Designing a minibinder against the trehalose operon repressor

How can a small protein cover a surface where greasy side chains lie among flexible, positively charged ones, and where exposed backbone needs hydrogen-bond partners? That is the problem posed by this site, a patch of strands and loops on the trehalose operon repressor from Lactobacillaceae. Every structure here is modeled, and every effect on binding is a prediction rather than a measurement.

Target sequence, possibly a single domain: MKSKYDLIQQDIANKIMHHIYPANSFLPSESQLCDLYGVSRETIRKALALLLEQGYIQKIQGKGSIVLDFSRFTFPVSGIASFKELNQSEHMNSRTKLIKLEDMNVPTEVFQLDKDNLFPATYVERLRIVDSEPIVLDRDYLLKSVVTTLPKVAAEDSLYEYLEGKLGLDIGYATKMITVEPPTPHQQELLHVPDNKDVVIVRSQTYLSDTTLFQFTESIHRADKFSFSDFARRKKVKGSNRK

Starting minibinder, 94 residues: GESERFALRLGIDVDERGRPRIGGSATLERGDRRYRIDLYFEPRYVGLEEFSIFRGDELLSSRPLDLEIPRSQVQIDPQLALALLRILRRLIAQ

Folding the sequences together gives this model.
């Protein structure tokens, strides 16, 4: 017979898997869960600890337990190379051309958001040129709820330097999804993508350390500029000795 | 030629100690088939665990890979996505 907290953990996990508790939403509070299941707070806390250990939720201090999206991924933003950091480390001759700076709502279909909600943002579209060739088209949607205004000079230079340095934002983590797709005509024209070649698109959602979502990003890369010298090898079995 | 759709999707996985780690899947849709590699990410390599073939939601076959992609520093970027696409194409050709 499984314990009460095991059964409760399994029930909540099942609700997460069937989207009754949607990704990126908070679970009911501990008090509400106690009422729902008719158990003590200690029992609920044990169930939540199991869900945390198993990777279904993340505890947000002062806010509760947020349901993780297994199709979304969190990284420390410090591990995400900015375009300016790439320039400095590789001594590339590079520049950034501002294509658009305007207000718009985040496109809900592109980022798989609820189409009935509005997400007012500042949209920045920039073309990254290295050695006189366009290689990346960056699209940034900065939510107005966090970044009220964006000066043109910040849009033309490094957004992360402005956001962290000038605004003092404590940028915490991001999620990523990467696809390989045919380019749109706009992308093909700007990136000089050869006919019948794909682009690689990195889509991200970026959060402050307090879990406030503030930025959506699309980075469109020319795929034909990457080296293909990668290989896979057999994993060594732990404890195996072939010496 | 034939339409392909590739996605590298990331998620939370658990290691053998029950600790969360960065996991994910690389999928290639071609025709009525969906081909998937299950992945996990370590600082110095990407582990390739399982190769699965689907039609819609139906699992047609699955086998362990026991492969890894070594890196001096793993980054989840376009180069890795293209490497995984190439590996998927090679597995499909077998």
């Amino acid at each position: 017979m499984k314990s009460k907290y095991d059964l409760i953990q399994q029930d909540i996990a099942n609700k997460i898997m069937h989207h009754i508790y949607p990704a990126n939403s908070f679970l009911p509070s501990e008090s509400q869960l106690c009422d729902l299941y008719g158990v003590s707070r200690e029992t609920i806390r044990k169930a939540l600890a199991l869900l945390l250990e198993q990777g279904y939720i993340q505890k947000i201090q002062g806010k509760g337990s947020i349901v993780l999206d297994f199709s979304r991924f969190t990284f420390p933003v410090s591990g995400i190379a900015s375009f300016k950091e790439l320039n400095q480390s590789e001594h590339m001759n590079s520049r950034t051309k501002l294509i658009k700076l305007e207000d718009m709502n985040v496109p809900t279909e592109v980022f798989q958001l609820d189409k009935d909600n509005l997400f007012p943002a500042t949209y920045v579209e920039r073309l990254r040129i290295v050695d006189s060739e366009p290689i990346v088209l960056d699209r940034d949607y900065l939510l107005k709820s966090v970044v009220t205004t964006l000066p043109k000079v910040a849009a033309e230079d490094s957004l992360y330097e402005y956001l962290e340095g000038k605004l003092g934002l404590d940028i915490g983590y991001a999620t990523k999804m990467i696809t390989v797709e045919p380019p749109t005509p706009h992308q093909q024209e700007l990136l000089h993508v050869p006919d019948n070649k794909d682009v690689v698109i990195v889509r991200s959602q970026t959060y402050l350390s307090d879990t406030t979502l503030f930025q959506f990003t699309e980075s469109i890369h020319r795929a034909d500029k990457f080296s293909f010298s990668d290989f896979a090898r057999r994993k060594k079995v732990k404890g195996s000795n072939r010496k | 030629g034939e339409s392909e759709r590739f996605a590298l999707r990331l998620g939370i996985d658990v290691d053998e100690r029950g600790r969360p780690r960065i996991g994910g899947s690389a999928t290639l849709e071609r025709g009525d088939r969906r081909y998937r590699i299950d992945l996990y990410f370590e600082p110095r390599y990407v582990g390739l665990e399982e190769f699965s073939i689907f039609r819609g939601d139906e699992l047609l076959s699955s086998r362990p890979l026991d492969l890894e992609i070594p890196r001096s520093q793993v980054q989840i970027d376009p180069q890795l996505a293209l490497a995984l696409l190439r590996i998927l194409r090679r597995l499909i050709a077998q």

At the start, binder strand 1 pairs with the target strand carrying Ile178 and Val180, strand 6 runs along the target loop at Arg233 and Lys235, and the binder's helix covers target Val200 and Phe226. Each round makes one edit to the parent, the best design so far.

Round 1. L10H replaces a strand 1 leucine that rests against target Phe73, Phe75 and Lys176. The edit is predicted to boost binding greatly and is carried forward. His10 keeps only the Phe73 contact, and the binder shifts: its Gln79 gains a hydrogen bond to the backbone of target Ser227, while its Pro70 leaves target Phe231. A ring with a polar group may suit this spot better than leucine, though the rearrangement blurs the cause.

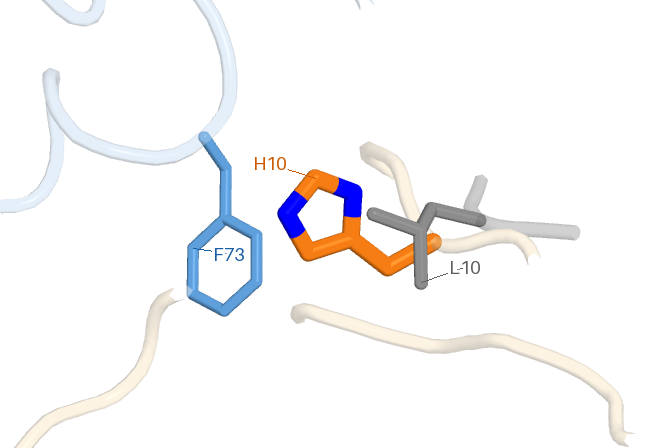
L10H beside target Phe73, with the old binder laid onto the new pose; the old side chain is gray, the new one orange and target residues blue. Throughout, dashed lines are the polar contacts of just the one model drawn; only those that persist from model to model count as bonds in the text.

Round 2. R9F puts phenylalanine in place of the strand 1 arginine that lies against target Met177. Predicted binding is sharply diminished, and the parent stands. The variant has no reliable pose from which to read contacts. Possibly a flexible chain with a charged tip fits here better than a rigid ring.

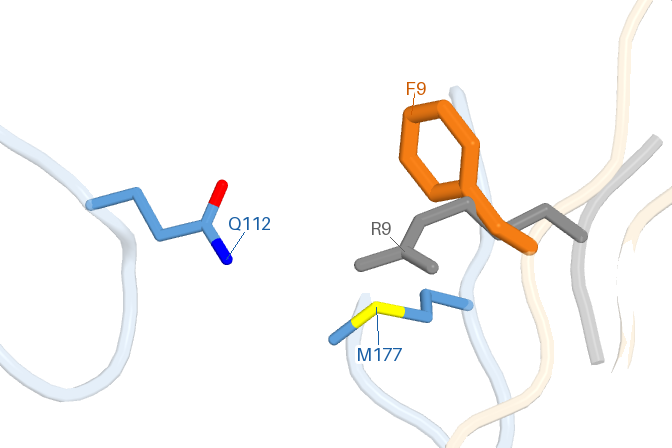
R9F laid onto the parent's pose, near target Gln112 and Met177.

Round 3. I12P alters a strand 1 isoleucine that has no lasting target contact in this parent. The change is predicted to diminish binding greatly and is dropped. No dependable pose emerges. Proline restricts the backbone and removes an amide hydrogen, which this parent may be unable to accommodate.

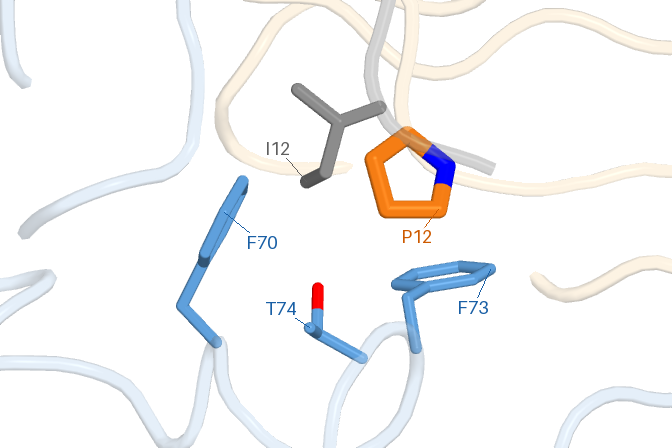
I12P laid onto the parent's pose, near target Phe70, Phe73 and Thr74.

Round 4. L67V shortens the strand 6 leucine that touches target Ala232. Modeled binding is greatly diminished, so Leu67 stays. The variant cannot be placed on the target with confidence. Valine generally suits strands, so the cost may lie in its shorter reach or its branching close to the backbone.

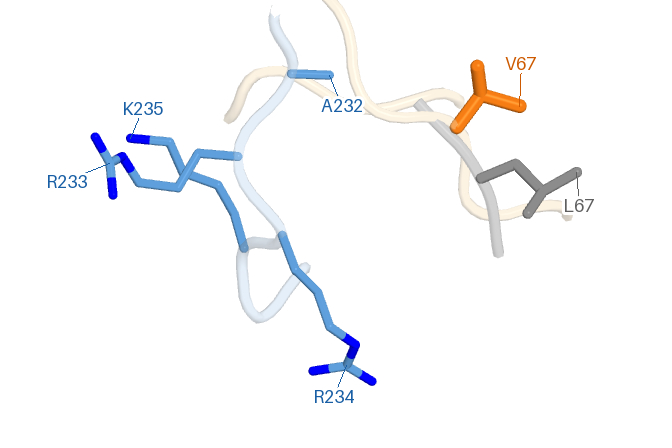
L67V with target Ala232, Arg233, Arg234 and Lys235.

Round 5. R19N removes a positive charge from strand 2, where Arg19 makes no consistent target contact. This is predicted to diminish binding, and the parent is retained. Asn19 is equally unengaged, although the pose moves and binder Tyr40 settles against target Lys235. These contacts do not explain the loss.

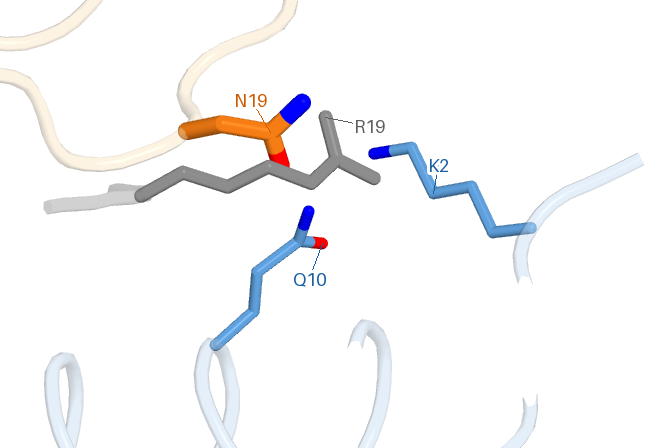
R19N with target Lys2 and Gln10, the old binder laid onto the new pose.

Round 6. G47V adds a side chain in strand 4, where glycine has no stable partner on the target. A boost in binding is predicted, and the variant becomes the parent. Val47 leans on target Lys235. In the shifted pose, binder His10 forms a backbone hydrogen bond with target Lys176, Ile12 meets target Tyr173, and Tyr45 hydrogen-bonds to target Arg233, while Gln79 loses its bond to target Ser227. Valine may both steady the strand and cover the hydrocarbon stem of the lysine.

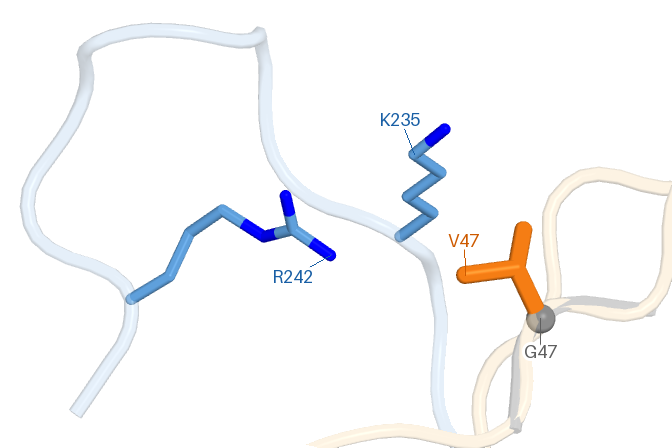
G47V with target Lys235 and Arg242, the old binder laid onto the new pose.

Round 7. D13F swaps a strand 1 aspartate, without a regular target contact, for an aromatic residue. The swap is predicted to diminish binding and is set aside. Phe13 finds no partner either, and as the binder moves, its Ile12 loses target Tyr173. The ring may disturb its neighbor's packing while contributing none of its own.

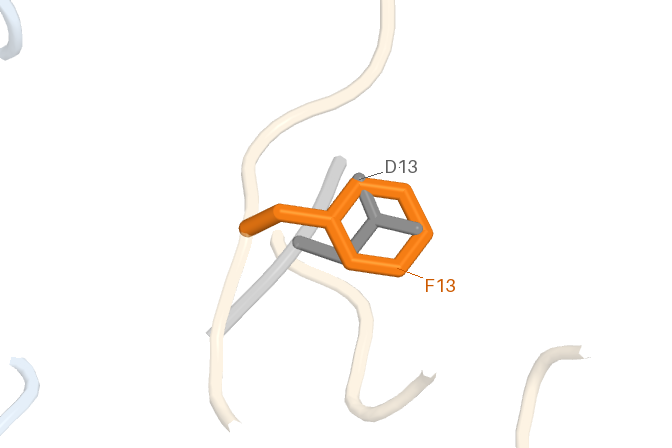
D13F, with no target residue close enough to be drawn.

Round 8. I12P is now made in the parent carrying Val47, where Ile12 touches target Tyr173. Here it is predicted to boost binding, and it is kept. Pro12 maintains the Tyr173 contact, the pose adjusts, and binder Tyr45 no longer lies against target Arg233. Proline rings often sit well on aromatic ones, and the parent in round 3 lacked this partner. The value of an edit evidently depends on its background.

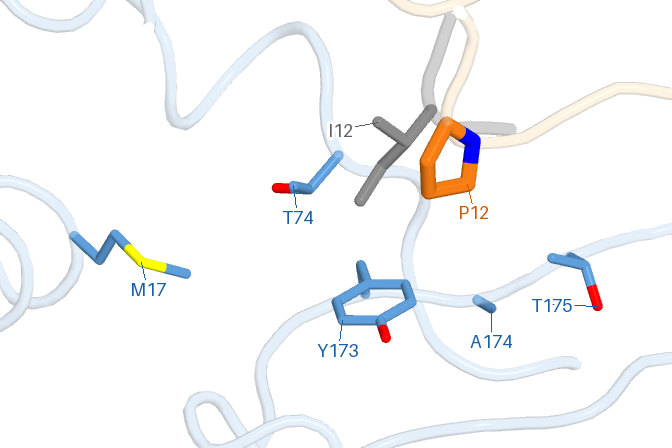
I12P with target Tyr173, Ala174 and Thr175.

Round 9. H10Y replaces the histidine that touches target Lys176 and pairs with its backbone. Predicted binding is essentially unchanged, so His10 remains. Tyr10 preserves both interactions and also reaches target Ile178. Either polar ring seems adequate, and an extra contact need not bring a gain.

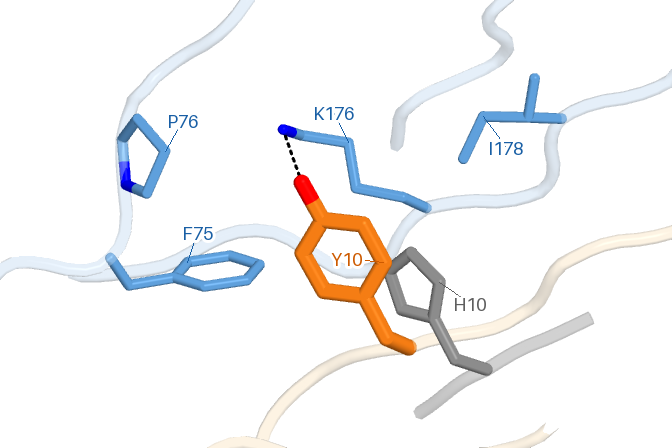
H10Y with target Phe75, Pro76, Lys176 and Ile178.

Round 10. P43L changes a binder loop proline that has no persistent target contact. The edit is predicted to diminish binding and is not retained. Leu43 reaches target Gln9, and in the altered pose binder Leu82 meets target Val180. Added contacts do not account for a loss; perhaps proline holds the loop in a useful shape.

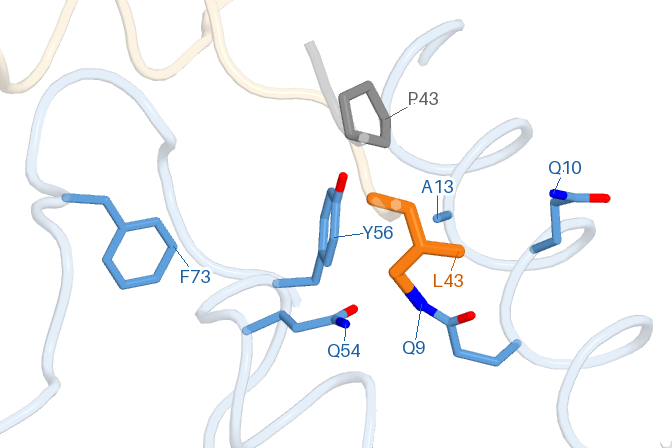
P43L with target Gln9, Gln10, Gln54 and Tyr56.

Round 11. R9Y exchanges binder Arg9, still against target Met177, for tyrosine. Binding is diminished in the prediction, and arginine stays. Tyr9 also touches Met177, so that contact alone is not enough. Both aromatic replacements fare worse, suggesting that arginine's charge or flexibility matters.

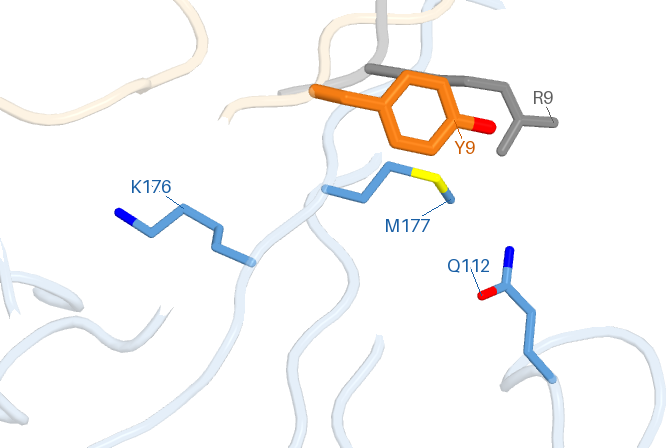
R9Y with target Gln112, Lys176 and Met177.

Round 12. I76S puts a small polar residue in a binder loop, where isoleucine contacts target Ser82 and Phe226. Computed binding holds about level, and the parent is kept. Ser76 only grazes target Phe75 and Phe226, but binder Asp77 and Leu80 now meet Phe75, and binder Ile22 reaches target Phe70. These contacts may offset the lost bulk.

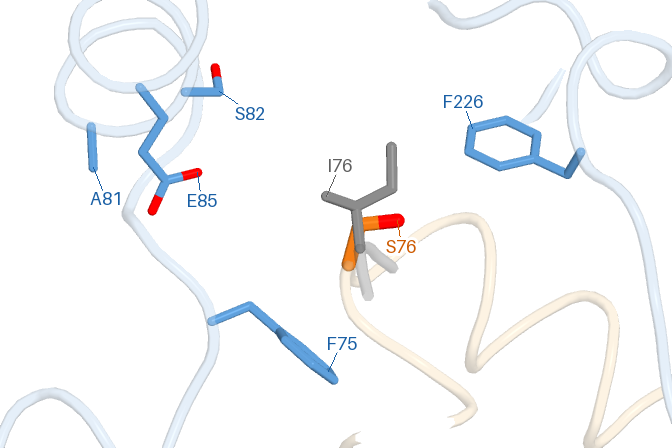
I76S with target Phe75, Ser82 and Phe226.

Round 13. E68R reverses a charge in strand 6, where Glu68 pairs with the backbone of target Arg233, lies against Lys235 and forms a salt bridge with Arg242. Little change in binding is predicted, and Glu68 is retained. The binder repositions, with Arg68 bridging to target Glu53. Binder Glu42 now hydrogen-bonds to target Gln54, and Arg44 to the backbone of target Leu52. One polar network appears to substitute for another.

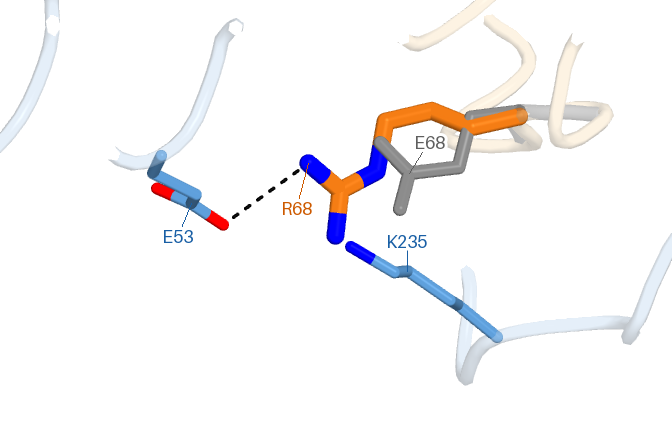
E68R with target Glu53 and Lys235, the old binder laid onto the new pose.

Round 14. A7S adds a hydroxyl to a strand 1 alanine that only brushes target Met177, Ile178 and Thr179. The predicted effect is neutral, leaving the parent in place. Ser7 makes the same glancing contacts, probably too slight for the hydroxyl to matter.

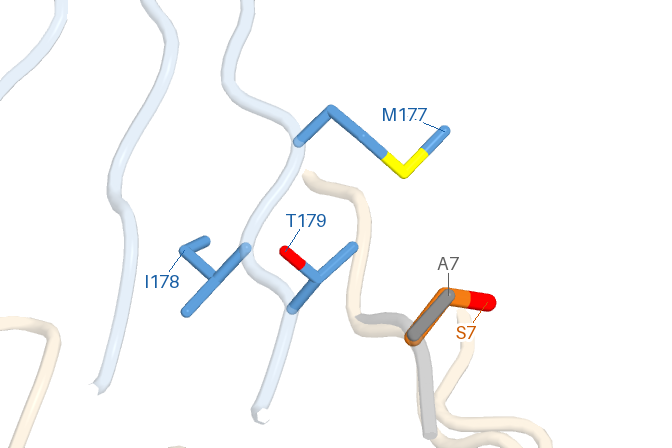
A7S with target Met177, Ile178 and Thr179.

Round 15. I22V trims the strand 2 isoleucine that sits against target Phe73. Modeled binding stays much the same, and the edit is not adopted. Val22 loses Phe73 and just skims target Thr74, which suggests that the original contact contributes little.

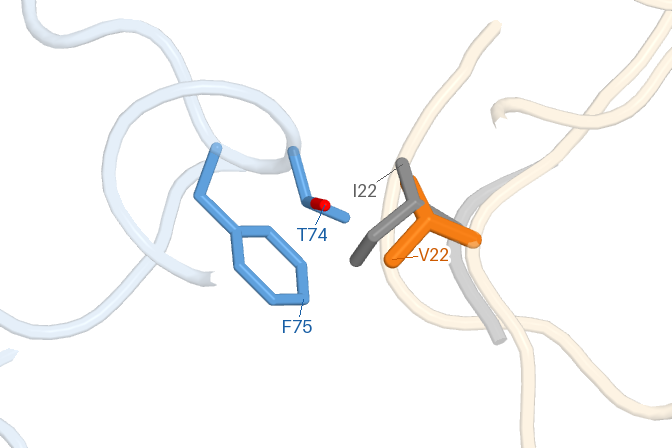
I22V with target Thr74 and Phe75, the old binder laid onto the new pose.

The best design of the series is the round 8 variant, L10H+I12P+G47V. Together, these edits are predicted to boost binding greatly over the start.

Final sequence: GESERFALRHGPDVDERGRPRIGGSATLERGDRRYRIDLYFEPRYVVLEEFSIFRGDELLSSRPLDLEIPRSQVQIDPQLALALLRILRRLIAQ

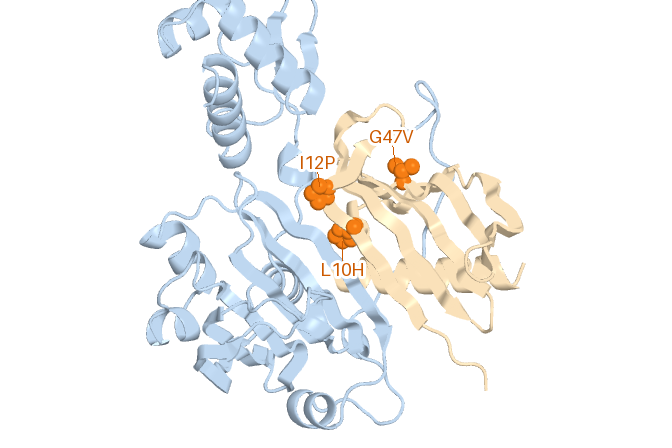
The final complex, with the target pale blue, the binder pale orange and the side chains that differ from the start as orange spheres.

The predictions favor a binder that pairs backbone with this target in two places: binder Leu8 and His10 with target Ile178 and Lys176, and binder Asp66 and Glu68 with target Lys235 and Arg233. The helix supplies nonpolar cover, with Pro78, Ala81 and Leu82 over the patch formed by target Ile178, Val200, Val202, Phe226 and Phe228. Binder Glu68, Asp77 and Arg90 add salt bridges to target Arg242, Lys176 and Asp230, respectively. The helix contacts are modeled but untested by edits.

Among the edited binder positions, the predictions favor a polar ring at 10, arginine at 9, leucine at 67 and valine at 47. Proline is favored at 12 once Val47 is present and target Tyr173 is within reach. Positions 7, 22 and 76 tolerate the replacements tried, as does 68 with a change of pose. The predictions argue against aromatic residues at 9, valine at 67, and the substitutions tried at Asp13, Arg19 and Pro43, residues that seem to matter even without a lasting hold on the target.